Mutating a Minibinder Against a Bacterial PEP-Utilising Enzyme Mobile Domain Protein

The surface covered by this minibinder consists of a short helix and a neighbouring loop on a bacterial PEP-utilising enzyme mobile domain-containing protein. All structures here are computed, and each outcome rests on a prediction of the interface rather than on a binding measurement.

The target sequence, possibly one domain of the protein, is: MSEVGRGQKTYDFGTARGRWVRLEGPDDVLGLMNAGADGLVAVVRDAGATFLGPVFDELAGVVCTGGTIRSHIGIISREYRIPGVVATLLSEEPDEGAEVELDATGPDGVVRLVGR

The 81-residue starting binder is: SSWDLAIKLLRENAGSKIYADFFVALAEEKFREKGLENSELGKEIRKVFDKIDNAKSVEERKKYVKELIKLFERARDVFNQ

In silico complex, binder last:
Amino acid sequence: MSEVGRGQKTYDFGTARGRWVRLEGPDDVLGLMNAGADGLVAVVRDAGATFLGPVFDELAGVVCTGGTIRSHIGIISREYRIPGVVATLLSEEPDEGAEVELDATGPDGVVRLVGR
Amino acid sequence: SSWDLAIKLLRENAGSKIYADFFVALAEEKFREKGLENSELGKEIRKVFDKIDNAKSVEERKKYVKELIKLFERARDVFNQ
């Protein structure tokens, strides 16, 4: 596994794995409401985004490239117990559907590509 | 269309604040992309969003979601032209 990002874990969730999907807005989520969001690690730019609501409890994880653990996504991550990493600096963007691991076992939240 | 799916899901989930909030966000994005956020219809949708946000019960929210659905039907007609 290679590290592709690092930020702030939203809580001590251990580790979580899922398929990487970048979501830009409500239109992308509308498609997921049809197809299902189980097993996905959703990445969004804005940790204040509310458009994940309909699918949030299905997600394997959530990654935000901005915000703080006090932002909306940080709050609902802890409330729904969905693994989360916020304020994430990505050194590499995973391909859509790539298997990633969110790792909260250390002081930071770490994003890793699985099997590379 | 995406408006047709939105109308269907709103009808099926009329009591859900999560779904109502999502579809208002969807509508706001679509109107903004076309520069229509200050149109008559854009303003009407924002008014209904305020009513939904302030609803005191599931029954009151369902009432305003019915209004939102009618506005979405009008939006579908506008966006499909």

From the binder's first helix, Leu5 and Leu9 meet the target helix. From its second, Ile18 and Tyr19 reach the target loop, Phe22 spans loop and helix, and Phe23, Leu26 and Glu29 lie along the helix. Binder Lys30 forms a salt bridge with target Asp27. This design is the first baseline, meaning the best design so far, from which each candidate is made and against which it is judged. All mutations are in the binder.

The first candidate combines p.Leu5Val and p.Leu26Arg, and predicted affinity decreases sharply. In the baseline, Leu5 rests against target Leu30 and Asn34, and Leu26 against target Pro26 and Asp27. Arginine might seem a natural partner for the aspartate, but the candidate cannot be placed reliably, so lost leucine packing is only a possible explanation.

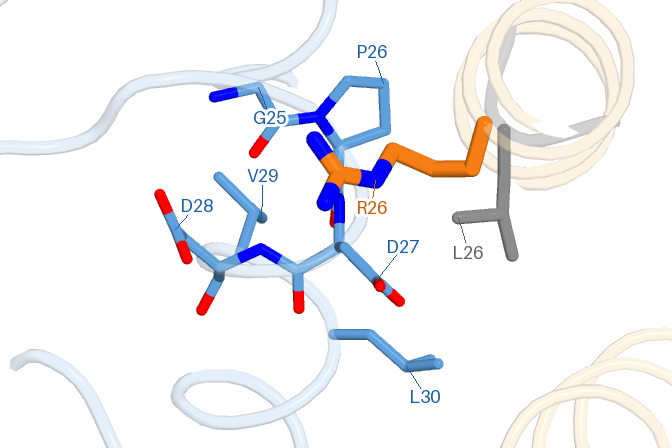
Mutation p.Leu26Arg is laid onto the baseline pose, with the old side chain gray, the new one orange and target residues, including Pro26, Asp27 and Leu30, blue. Throughout, dashed lines are the polar contacts of just the one model drawn; the text follows the consensus of the predictions, so the two can differ.

With p.Leu9Phe and p.Ala25Leu, predicted affinity increases. Leu9 touches only target Met33, whereas phenylalanine also reaches Leu30 and Asn34. Ala25 merely grazes target Pro26, whereas leucine settles against it and against Thr50 and Phe51 in the target loop. Both larger side chains plausibly bury more nonpolar surface, though their contributions cannot be separated. Both enter the baseline.

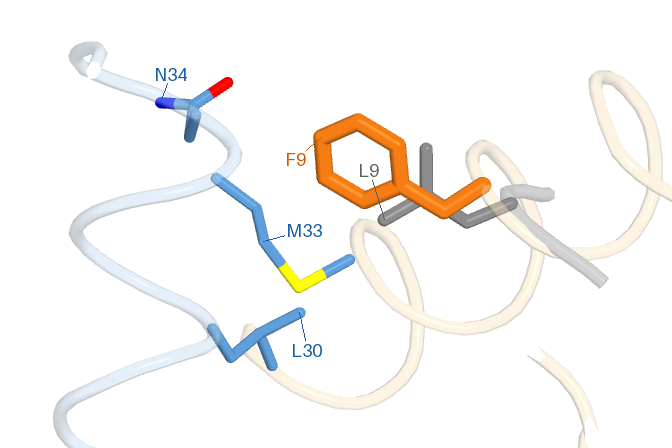
Mutation p.Leu9Phe is shown with target Leu30, Met33 and Asn34.

The single mutation p.Leu26Trp increases predicted affinity. Tryptophan keeps the leucine's contacts with target Pro26, Asp27 and Leu30 and adds a hydrogen bond to Asp27. An indole offers both a broad nonpolar face and an NH donor, which probably suits a site where hydrophobic surface meets a carboxylate. Trp26 is carried forward.

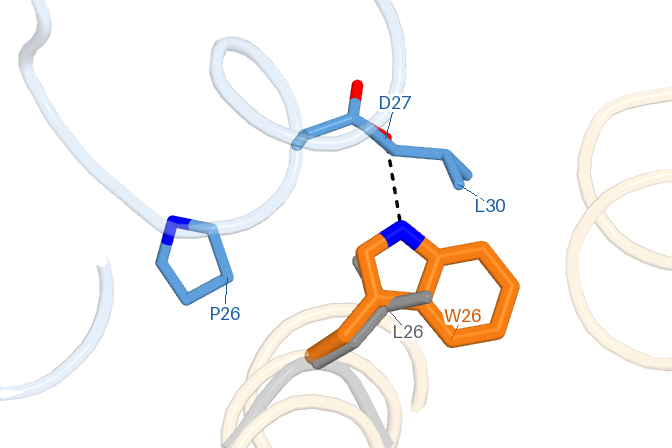
Mutation p.Leu26Trp appears beside target Pro26, Asp27 and Leu30.

Pairing p.Ile18Pro with p.Phe22Met decreases predicted affinity. Proline retains the isoleucine's contact with target Gly53 but loses Pro54. Phe22 lies among target Pro26, Val29, Leu30, Met33, Phe51 and Pro54, and the slimmer, more flexible methionine misses Leu30. Either loss could matter, and the baseline stands.

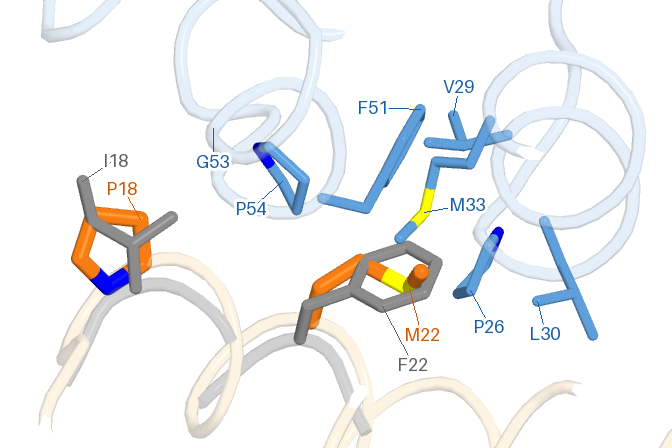
Mutations p.Phe22Met and p.Ile18Pro are shown with target residues including Leu30, Phe51, Gly53 and Pro54.

For p.Phe22Ile with p.Glu29Trp, the decrease in predicted affinity is large. A β-branched side chain replaces the central ring, and a bulky one replaces a glutamate that only brushes target Gly25, Pro26 and Asp27. No dependable binding arrangement emerges, so contacts cannot assign the cause.

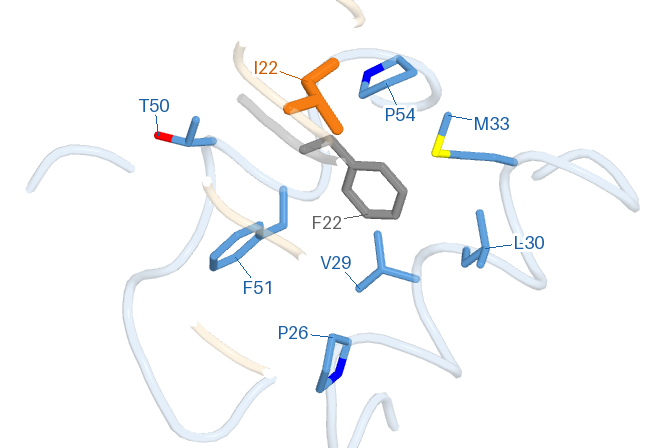
Mutation p.Phe22Ile is drawn near target Val29, Leu30, Met33 and Phe51.

A candidate carrying p.Ile18Asp and p.Glu29Asp shows decreased predicted affinity. Asp29 sits against target Pro26, which the glutamate only skims, but Asp18 keeps target Gly53 and gives up Pro54. A short, charged side chain is probably a poor cover for this nonpolar stretch of loop.

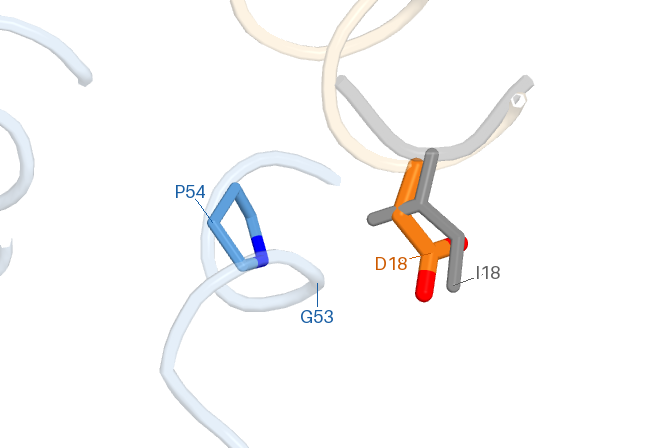
Mutation p.Ile18Asp appears with target Gly53 and Pro54.

When p.Phe9Ile accompanies p.Trp26Phe, predicted affinity decreases. Position 9 keeps target Met33 but loses Leu30. Phe26, having no side-chain donor, loses both the hydrogen bond and the packing with target Asp27. Binder Ala6 now touches target Leu30, apparently without making up the difference.

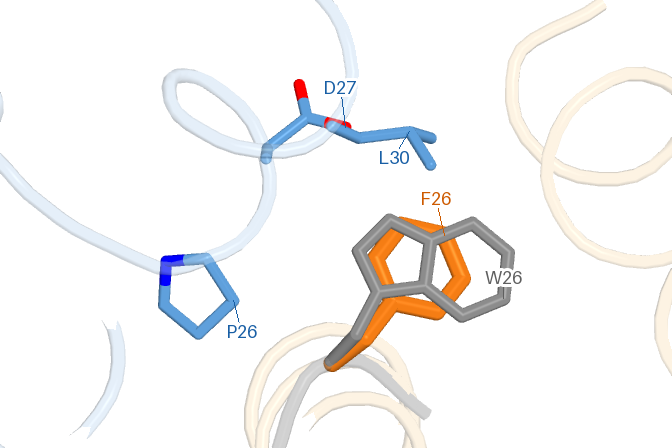
Mutation p.Trp26Phe is shown with target Pro26, Asp27 and Leu30.

Together, p.Phe22Trp and p.Glu29Ala greatly decrease predicted affinity. Trp22 gains a hydrogen bond to the backbone of target Phe51 but loses Pro26, and Ala29 makes no lasting contact. Elsewhere, binder Ile18 leaves target Gly53 and Pro54, and binder Leu25 leaves target Thr50. The larger ring may be prying its neighbours off the loop.

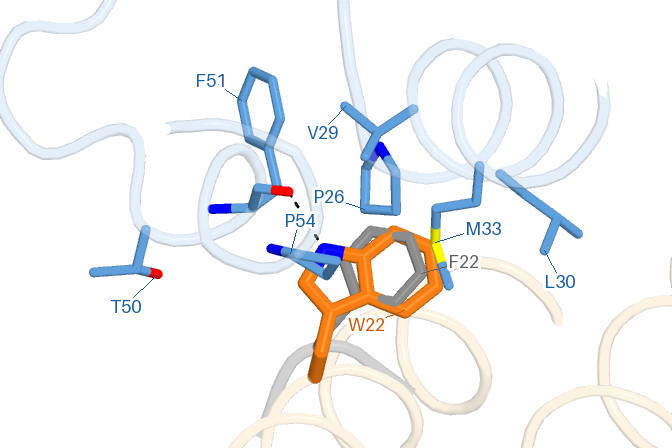
Mutation p.Phe22Trp is drawn near target Pro26, Thr50, Phe51 and Pro54.

Combining p.Tyr19His with p.Gly42Tyr increases predicted affinity. His19 keeps the tyrosine's contact with target Pro54 but not Met33, and binder Phe9 loses target Leu30. Position 42, in the third helix, has no steady contact with the target before or after. The contacts do not explain the gain, although replacing a glycine might stabilise that helix. Both mutations join the baseline.

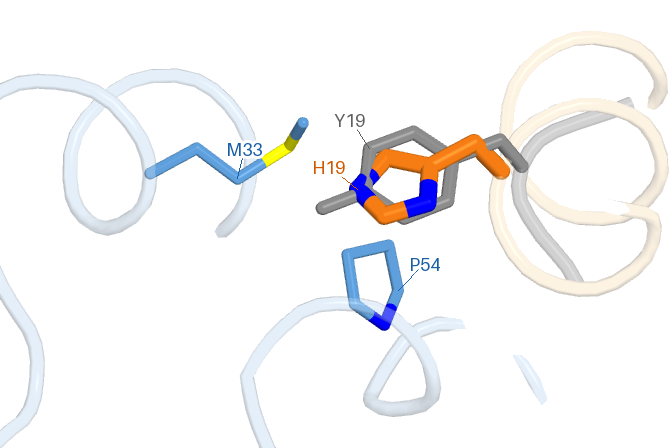
Mutation p.Tyr19His appears beside target Met33 and Pro54.

With p.Leu5Met and p.Phe22Val, predicted affinity decreases steeply. Met5 preserves the contacts with target Leu30 and Asn34. Val22, however, reaches only target Phe51 and Pro54, leaving the target helix, while binder Leu25 loses the loop. Binder Phe9 regains target Leu30, but valine appears too short to bridge the site.

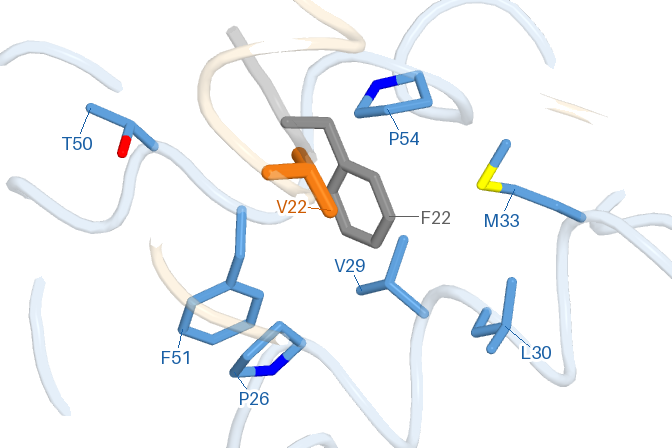
Mutation p.Phe22Val is shown near target Val29, Met33, Phe51 and Pro54.

The pair p.Leu25Trp and p.Trp26Asn brings a large decrease in predicted affinity. The original residues cover target Thr50 and Phe51 on one side and Pro26, Asp27 and Leu30 on the other. Crowding at position 25 or lost surface at 26 could be responsible, but the modelled complex is too uncertain to tell.

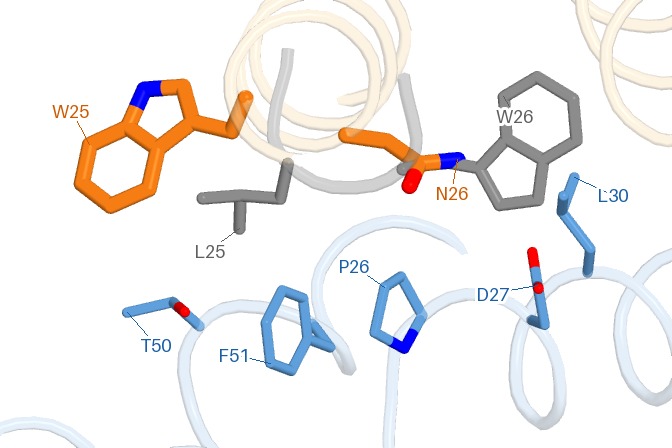
Mutations p.Trp26Asn and p.Leu25Trp are drawn with target Pro26, Asp27, Leu30, Thr50 and Phe51.

Introducing p.Leu25Phe and p.Glu29Gly decreases predicted affinity. Despite its size, Phe25 keeps target Thr50 and loses Phe51, suggesting that shape matters more than bulk here. Gly29 surrenders the glutamate's contact with target Pro26 and may also loosen the binder's helix.

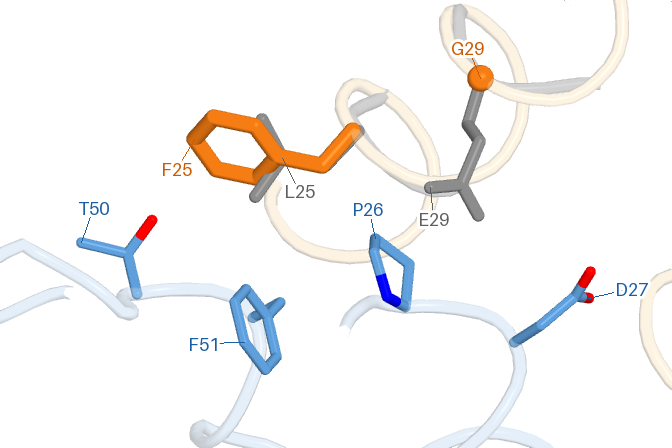
Mutations p.Leu25Phe and p.Glu29Gly appear with target Pro26, Asp27, Thr50 and Phe51.

On its own, p.Phe22Leu decreases predicted affinity. Leucine retains most of the ring's partners but, like methionine, misses target Leu30. Binder Phe9 picks up that residue, and binder Leu25 trades target Thr50 for Pro26. This candidate isolates position 22 and suggests that hydrophobicity alone cannot replace the reach and flat shape of the phenyl ring.

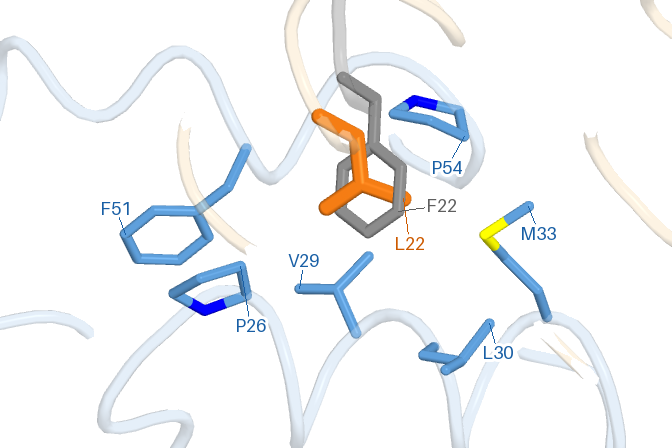
Mutation p.Phe22Leu is shown near target Pro26, Leu30, Met33 and Phe51.

When p.His19Gly is joined by p.Phe22Trp, predicted affinity decreases greatly. Gly19 loses target Pro54. Trp22 keeps all the phenylalanine's partners and again bonds to the backbone of target Phe51, while binder Leu5 gains a backbone hydrogen bond with target Asn34 and binder Ala6 meets target Leu30. Yet binder Ile18 again leaves the loop, and binder Leu25 loses target Thr50. Seeing these losses in both Trp22 candidates supports the inference that the indole is too large.

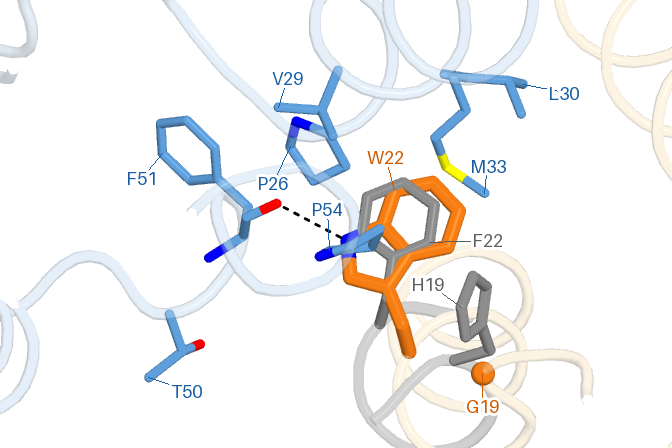
Mutations p.Phe22Trp and p.His19Gly are drawn near target Met33, Thr50, Phe51 and Pro54.

For p.Leu25His alone, predicted affinity decreases. Histidine exchanges the leucine's packing against target Thr50 and Phe51 for a hydrogen bond to Thr50. A polar group must shed water to form such a bond, which probably leaves it worth less than the nonpolar contact it replaces.

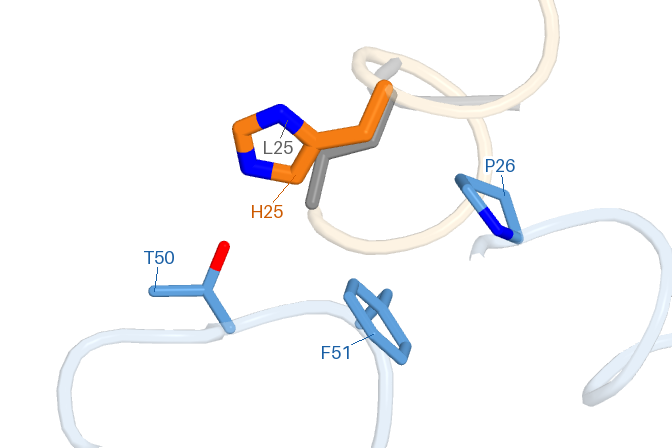
Mutation p.Leu25His appears beside target Pro26, Thr50 and Phe51.

The candidate with p.Ala6Leu and p.Phe22Tyr shows a sharp decrease in predicted affinity. Leu6 rests on target Leu30, which alanine scarcely reaches. Tyr22 hydrogen-bonds to the target backbone at Pro26 and Leu30, but both it and binder Phe23 stop packing against Leu30. Binder Glu29 also comes close to the like-charged target Asp27. Accommodating the hydroxyl may disturb the fit, although Leu6 could contribute.

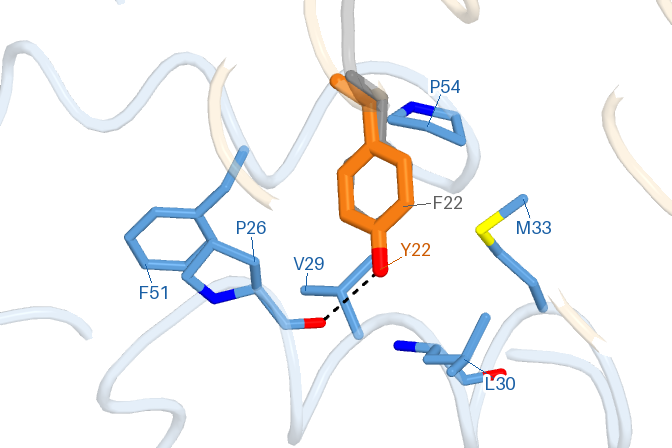
Mutation p.Phe22Tyr is shown near target Pro26, Val29, Leu30 and Met33.

With p.Ala6Met and p.Leu25Asn, predicted affinity decreases by a wide margin. Met6 settles on target Leu30, and binder Leu5 swaps its packing with target Asn34 for a backbone hydrogen bond. The small, polar Asn25 loses target Thr50 and Phe51, and binder Ile18 loses target Gly53 and Pro54. Weaker coverage of the loop is a likely cause, though neither mutation is tested alone.

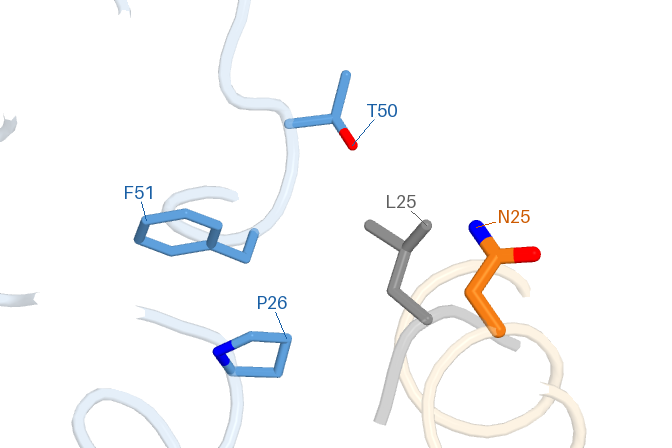
Mutation p.Leu25Asn is drawn with target Pro26, Thr50 and Phe51.

The best design overall carries p.Leu9Phe, p.Tyr19His, p.Ala25Leu, p.Leu26Trp and p.Gly42Tyr. Its predicted affinity is far above that of the starting binder, and its interface is modelled with confidence.

Its sequence is: SSWDLAIKFLRENAGSKIHADFFVLWAEEKFREKGLENSELYKEIRKVFDKIDNAKSVEERKKYVKELIKLFERARDVFNQ

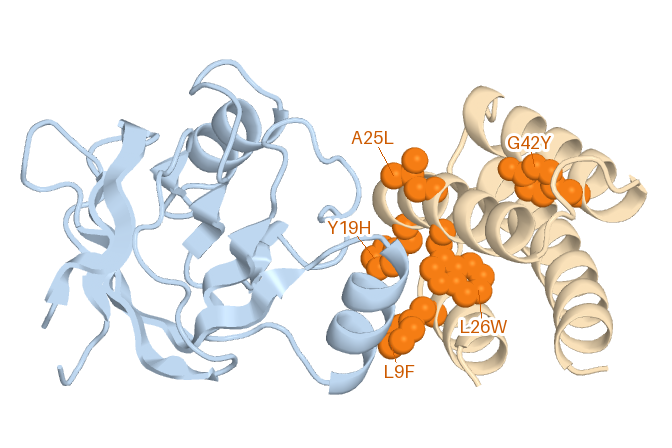
The whole complex shows the target in pale blue and the binder in pale orange, with side chains that differ from the start as orange spheres.

Against this target, the predictions favor a largely nonpolar face that covers helix and loop together, centred on a phenylalanine at binder position 22. Along the target helix, they favor binder Leu5, Phe9 and Phe23 over target Leu30, Met33 and Asn34, with binder Trp26 supplying both packing and a hydrogen bond to target Asp27. Binder Lys30 keeps its salt bridge to that aspartate, although it and Phe23 are never varied. Along the loop, the preference is for medium-sized aliphatic side chains, with binder Leu25 on target Thr50 and Phe51 and binder Ile18 on target Gly53 and Pro54. Binder His19 and Tyr42 are favored as a pair, for reasons that remain unclear.

The predictions disfavor every tested candidate with a smaller, larger or hydroxyl-bearing side chain at position 22, a polar or aromatic one at 25, or proline or aspartate at 18. They favor a new hydrogen bond when the side chain making it keeps its packing and the loop stays covered, as with Trp26.